The target is TsaE, a tRNA threonylcarbamoyladenosine biosynthesis protein: MTKLEINSAEDMQKLGASLAKTAKPHDLLLLNGDLGAGKTTMTQGLGRELGIHRPVKSPTFTIVREYREAKMPLFHMDFYRLENDDLSSIDLEGYLAEPGLVVIEWPQLVMNDLPDEFLQLTITRVDDSWDSTKRVVEFNAHGKRNKEWVKDALAEYNR

The starting design is a 94-residue minibinder: QERLRPENLTPEQREALRELIEANEAFLRSDDDDLDAYARAIRAASPAQKDLLRDFMAAQGLDVDIDETEDPYALFTAVDIAVEQFKVMQRQLQ

Predicted starting complex, target first:
Amino acid sequence: MTKLEINSAEDMQKLGASLAKTAKPHDLLLLNGDLGAGKTTMTQGLGRELGIHRPVKSPTFTIVREYREAKMPLFHMDFYRLENDDLSSIDLEGYLAEPGLVVIEWPQLVMNDLPDEFLQLTITRVDDSWDSTKRVVEFNAHGKRNKEWVKDALAEYNR
Amino acid sequence: QERLRPENLTPEQREALRELIEANEAFLRSDDDDLDAYARAIRAASPAQKDLLRDFMAAQGLDVDIDETEDPYALFTAVDIAVEQFKVMQRQLQ
């Protein structure tokens, strides 16, 4: 299990950019983290690297935002507000079948509907001070492709 | 070094931050994708609101010039990060 210490919002955006640079179509990224951990910060860096020029917003209320103008299509999802009876309103299998990068925040409700292979990141604050910029990112890679993705993304981040 | 502290905010500063949070949340929940309009709205914020944004940005190591940046995406991301950290601060006070 790989851990990376992130010391600033800029470095969190850099990690997002590194993941985007090394991503391939059909990659699935799961993001766990509390308020202020840095999920949005990372996703904004990822979106910038993919060539997205409109605001990258967590789709907490819309569930899914699509960025098809990106160098590789980005399908950004947030299941924080999702309940069991709402899952059928989302064509999750359809998005997973499209060539693109899927990023899911708060994936707990849909874990049984996901393929076995994905990259999961857990972002935690090092200390509880609101102004602390230090985070730990834990990488949990499922499957050969995602183990390679972590290796490539970290190599890119450390360049 | 002196850091921005929750207990040091005046009632006027708290209201200015509340207004910033509400405006940013409205943008986040909307289908509005116009980052140039967003940047203009942030630049038109009161001096007090912009000073607070600069303080929260500085606490996060962000050095985006609100009035001079030519990068509205970078401005949006910096403001959004700053606002999110204010929310963390408020939660810790309660």

The site on TsaE is mostly loops. The target stretch from H53 to R65, rich in basic side chains, meets the end of the binder's first helix and the loop after it. The binder's fourth helix runs past target R48, Q44 and L35 to the loop bearing W130.

All the structures and outcomes here come from computer predictions of the interface, and none has been measured. Each candidate mutates the working design, meaning the best binder so far.

Q: Is D55Q likely to gain or lose affinity for TsaE?

A: Likely neither; predicted affinity holds. Neither aspartate nor glutamine makes steady contact with the target from this position in helix 3.

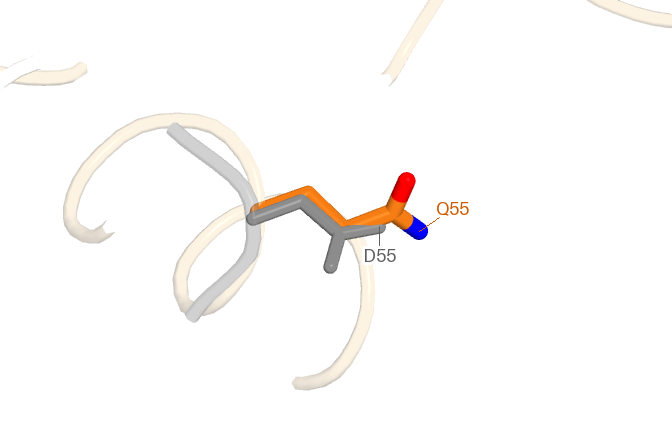
D55Q, with the old side chain gray and the new one orange; target residues, otherwise blue, are too distant to be drawn. Throughout, dashed lines are the polar contacts of just the one model drawn; only those that persist from model to model count as bonds in the text.

Q: Which binds more strongly, R3M/D33S/L35Y or the working design?

A: The working design, by a large predicted margin. In the binder's loops, M3 loses the salt bridge to target D131, and S33 loses those to R54 and R65. Binder Y35, in helix 2, touches target P55 but gives up R54. Lost charge pairing is a plausible cause, though no mutation is isolated.

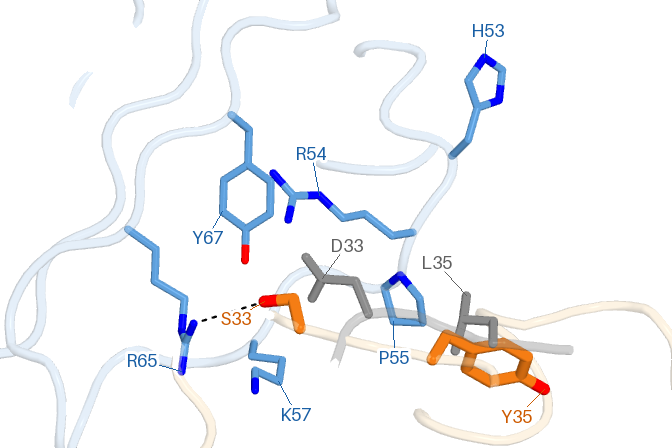
D33S and L35Y beside target R54, P55, K57 and R65.

Q: Does Q92Y still hold onto the target as well as before?

A: Yes, just as well in the model. This helix 4 tyrosine keeps the hydrogen bond to target D128's backbone and trades the one to W130 for broader packing along that loop.

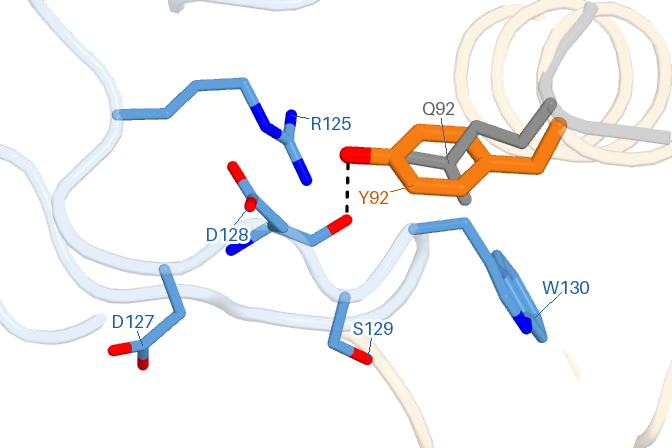
Q92Y with target D128, S129 and W130.

Q: With R29M/D33M/Q92V, would the binder hold on more firmly?

A: No, far less firmly, as modelled. Binder M33 lies against target R54 and R65 but cannot form aspartate's salt bridges. Binder M29, in helix 1, shifts from target F61 to P59, while V92 loses touch with the target. Backbone hydrogen bonds from binder F27 and S30 to target K57 also disappear.

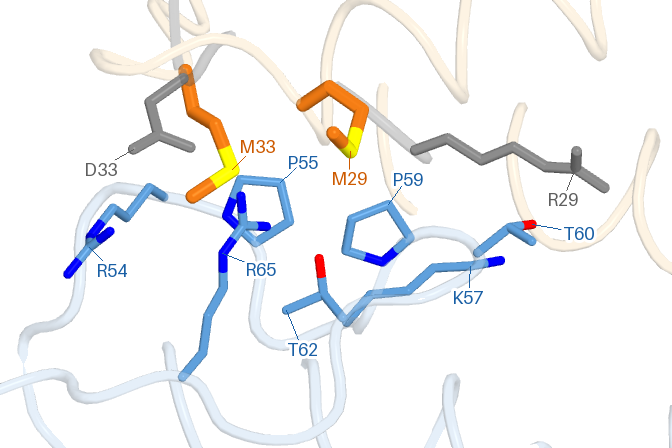
D33M and R29M near target R54, K57, P59 and R65.

Q: Would L28Y bind less well than the working design?

A: Yes, predicted binding weakens. The helix 1 tyrosine reaches target S58 as well as K57, but contacts elsewhere go, including binder R3's salt bridge. Fitting the larger ring may shift the whole binder.

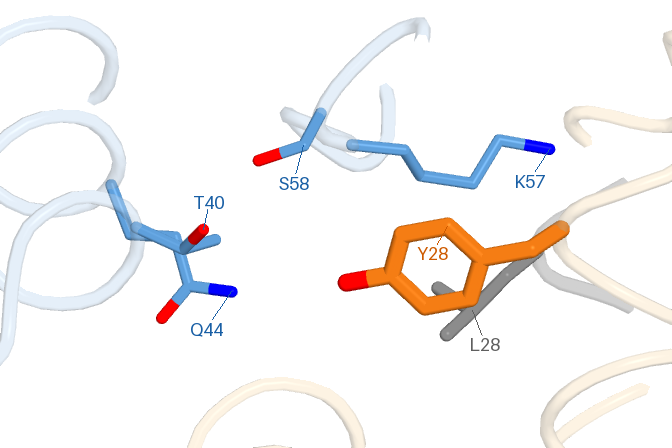
L28Y among target T40, Q44, K57 and S58.

Q: Should we expect Y73D to gain or lose affinity?

A: A large loss is predicted. Binder Y73, in helix 4, nestles among target Q44, R48, H53, R54 and V56 and hydrogen-bonds to the backbone of the first two. A short, charged aspartate probably cannot fill that space, although this candidate's placement is too uncertain to assign new contacts.

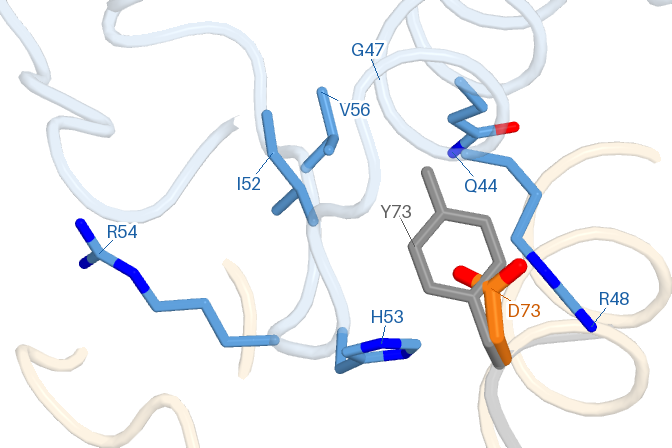
Y73D laid onto the earlier design's pose, with target Q44, R48, H53 and V56.

Q: How does F76L/M89K/Q92E rank against the working design?

A: The working design is predicted to bind more strongly. Along helix 4, L76 only grazes target P55, where phenylalanine rested. Binder K89 adds a hydrogen bond to target D128's backbone, and binder E92 swaps its D128 and W130 contacts for a salt bridge to R125. The new polar contacts apparently fail to cover the losses.

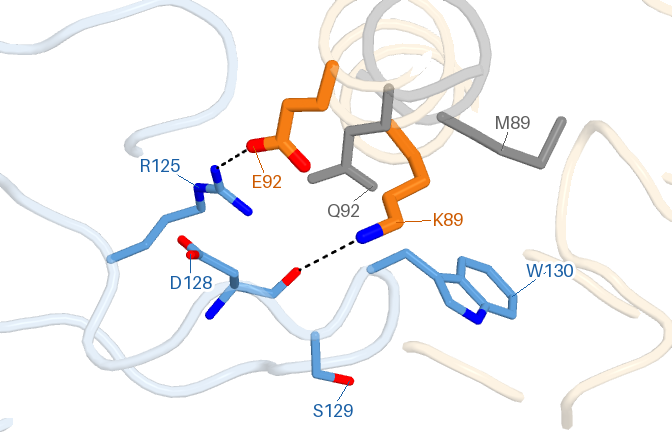
Q92E and M89K with target R125, D128 and W130.

Q: Does F56A keep its grip on the target?

A: Yes, and the predicted grip improves. Alanine in helix 3 still touches target W130, which now also packs against binder P6 and hydrogen-bonds to binder L4's backbone. Removing the phenyl ring may let the tryptophan settle against the binder's N-terminal loop. F56A becomes the working design.

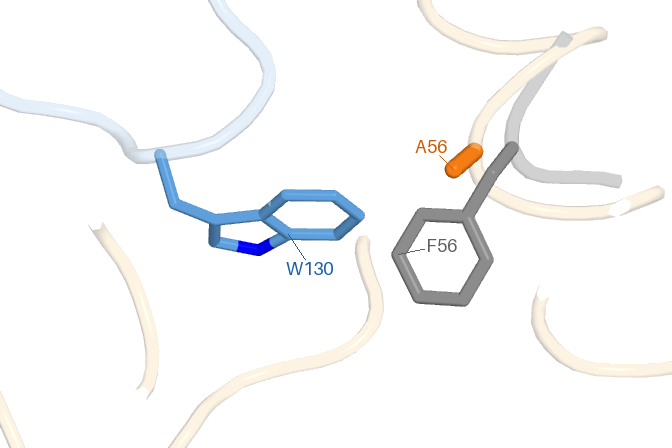
F56A next to target W130.

Q: Would adding P6E/R29E/Q85Y give a firmer hold?

A: No, the computed hold is weaker. Binder E6 loses proline's contact with target W130, and binder L4's hydrogen bond goes too. In helix 4, Y85 lies against target W130 and D131 but lacks glutamine's bond to the G36 backbone. Binder E29 still touches target F61.

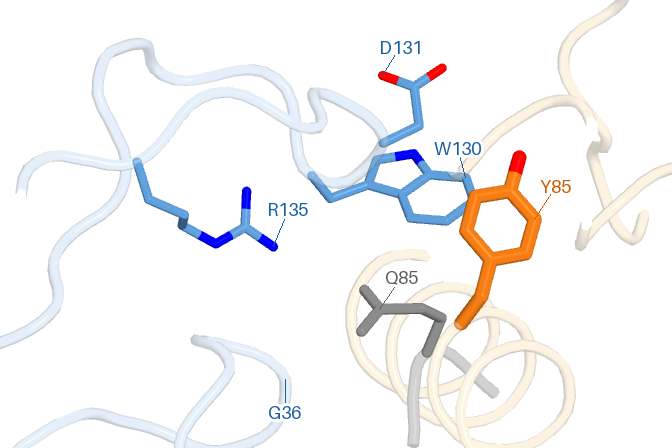
Q85Y with target G36, W130, D131 and R135.

Q: Would E19R/A56F/T77N weaken binding?

A: Yes, according to the prediction. Binder R19, in helix 1, stays off the target, and N77, in helix 4, gains a hydrogen bond to target Q44. The likeliest cause is restoring F56, which reverses the earlier gain; binder L4's bond to target W130 vanishes here as well.

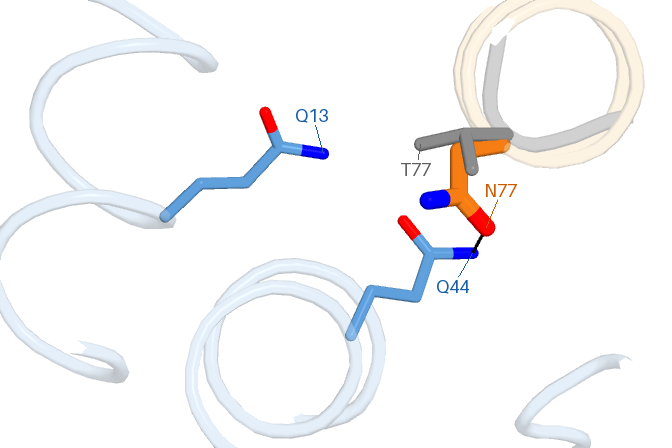
T77N near target Q13 and Q44.

Q: Is V88K likely to raise or lower affinity?

A: Predicted affinity falls sharply. The helix 4 valine sits against two hydrophobic target residues, L35 and W130. Lysine gains a salt bridge to target D128, but leaves L35 and brings its positive charge close to R125. This spot seems to suit a compact, nonpolar side chain.

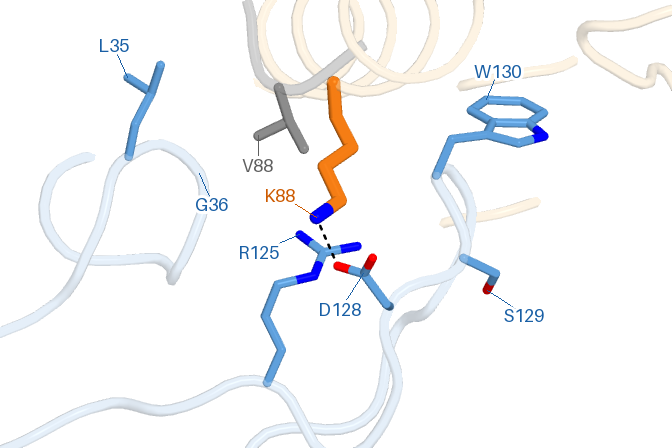
V88K among target L35, R125, D128 and W130.

Q: Which is the stronger binder, D33E/Q60E/D80W or the working design?

A: The working design is modelled as far stronger. Binder E33 keeps its charge but pairs only with target R54, losing K57 and R65. In helix 3, E60 drops the hydrogen bonds to the target's D131 and S132 backbone. In helix 4, W80 replaces a hydrogen bond to target Q44 with wider packing. Any of these could contribute.

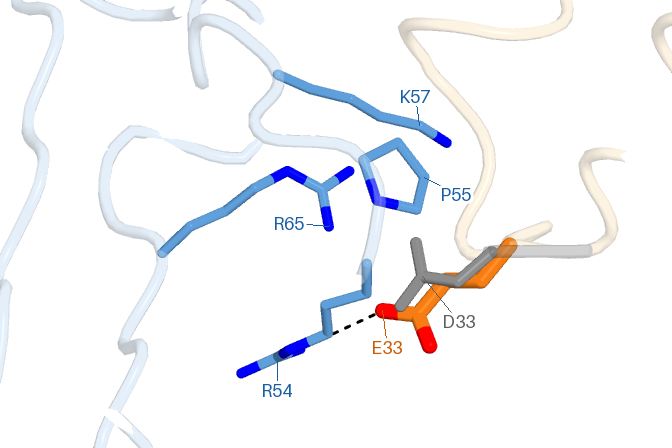
D33E beside target R54, P55, K57 and R65.

Q: Does L28N hold on as well as the working design?

A: Yes, equally well by prediction. Asparagine keeps the contact with target K57. Target R65 loses its salt bridge to binder D33 but finds binder D31 and the backbone at 28 and 30, apparently an even exchange.

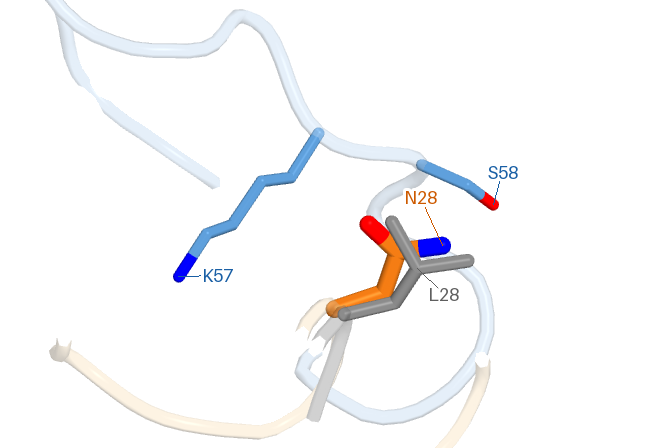
L28N with target K57 and S58.

Q: Would D32S make the binder hold on more firmly?

A: No, the predicted hold is about the same. This loop position hydrogen-bonds to target K57 through its backbone, which serine can do just as aspartate does.

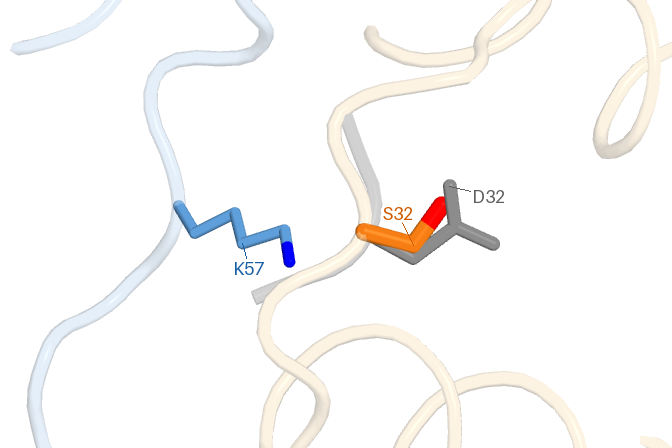
D32S next to target K57.

Q: Would D55Q/F86L/M89F bind less well than the working design?

A: No, it is predicted to bind better. In helix 4, F89 replaces methionine against target W130, and binder Q55 and L86 now brush the same tryptophan. An aromatic partner may suit its ring, but the credit cannot be divided, beyond noting that D55Q alone was neutral earlier. Farther away, binder L28 and S30 gain backbone hydrogen bonds to target R65. All three mutations join F56A in the working design.

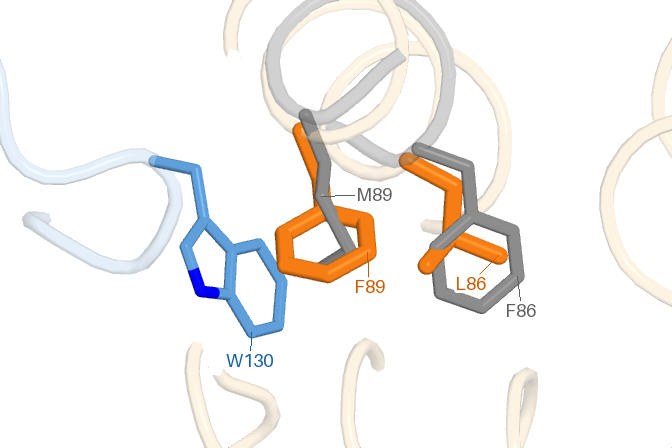
M89F and F86L around target W130.

Q: Is A58D likely to gain affinity or lose it?

A: Probably neither, as computed. This helix 3 position has no lasting target contact before or after, so the new charge has no partner there.

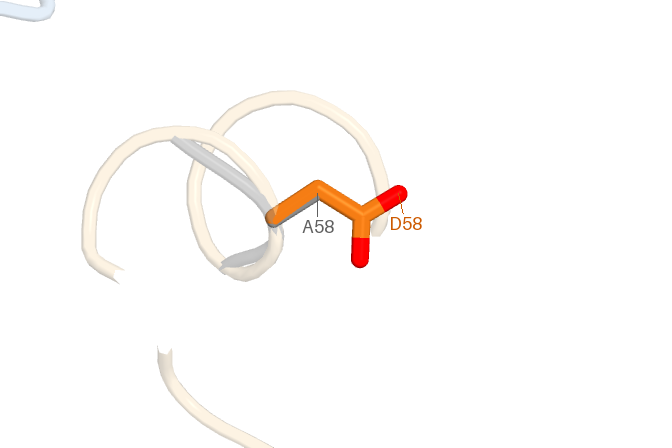
A58D, with no target residue near enough to draw.

Q: Ranked against the working design, is R3Y/L28N/T77N stronger or weaker?

A: Neither; the predictions look equivalent. Binder Y3 replaces the salt bridge to target D131 with a hydrogen bond. Binder N28 trades packing against target K57 for a bond to the S58 backbone, and binder N77 stays against target Q44.

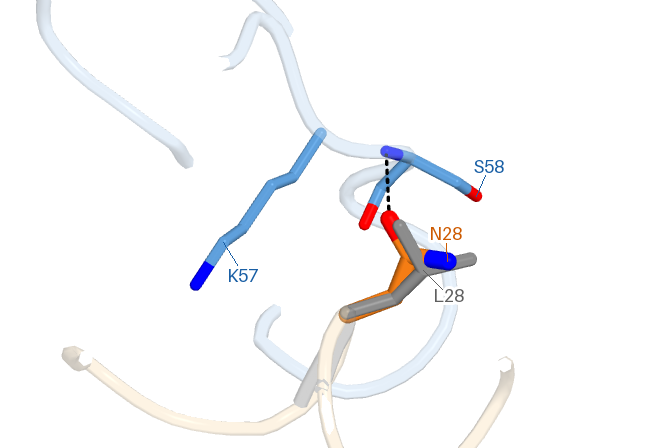
L28N beside target K57 and S58.

Q: Does V88P still hold onto TsaE as well?

A: No, the predicted hold is far weaker. Proline loses valine's contact with target W130 and scarcely reaches target L35, while binder Q60 loses its hydrogen bonds. Lacking a backbone NH, proline may also distort helix 4.

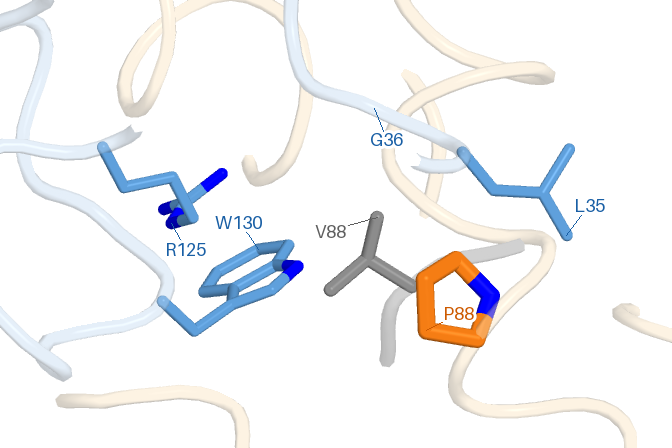
V88P with target L35, G36, R125 and W130.

The best design overall carries F56A and D55Q/F86L/M89F. It has a confidently modelled interface and is predicted to bind better than the start.

Its sequence is: QERLRPENLTPEQREALRELIEANEAFLRSDDDDLDAYARAIRAASPAQKDLLRQAMAAQGLDVDIDETEDPYALFTAVDIAVEQLKVFQRQLQ

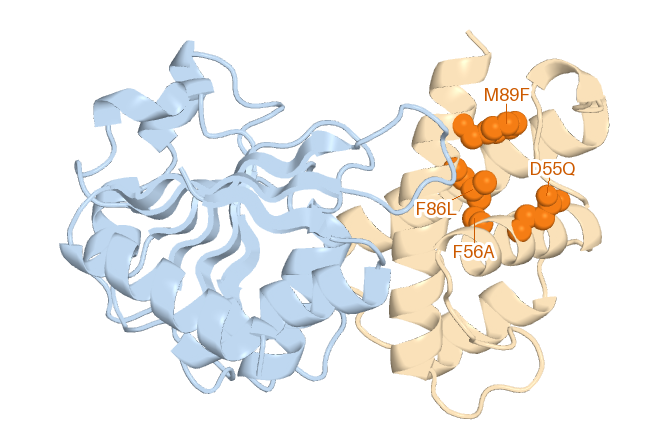
The final complex, with the target pale blue, the binder pale orange and side chains that differ from the start as orange spheres.

Around target W130, the predictions favor a well-fitted, largely nonpolar surface. That means a small alanine at binder position 56, valine at 88 spanning target L35 and W130, and phenylalanine at 89, supported only in combination with Q55 and L86. Binder glutamines 60 and 85 add hydrogen bonds to nearby target backbone.

At the basic stretch, they favor aspartate at binder position 33, paired with target R54 and K57, alongside backbone hydrogen bonds to K57 and R65. Every candidate replacing that aspartate fares far worse, even with glutamate, though each carries other mutations. Binder position 73 favors tyrosine's broad ring against target R48 and H53, while binder F76 and D80 supply packing against target P55 and a hydrogen bond to Q44, respectively.

The predictions argue against lysine or proline at binder position 88, aspartate at 73, and bulky rings at 28 or 56. Positions 32, 55 and 58, whose side chains do little at the interface, tolerate the mutations tried.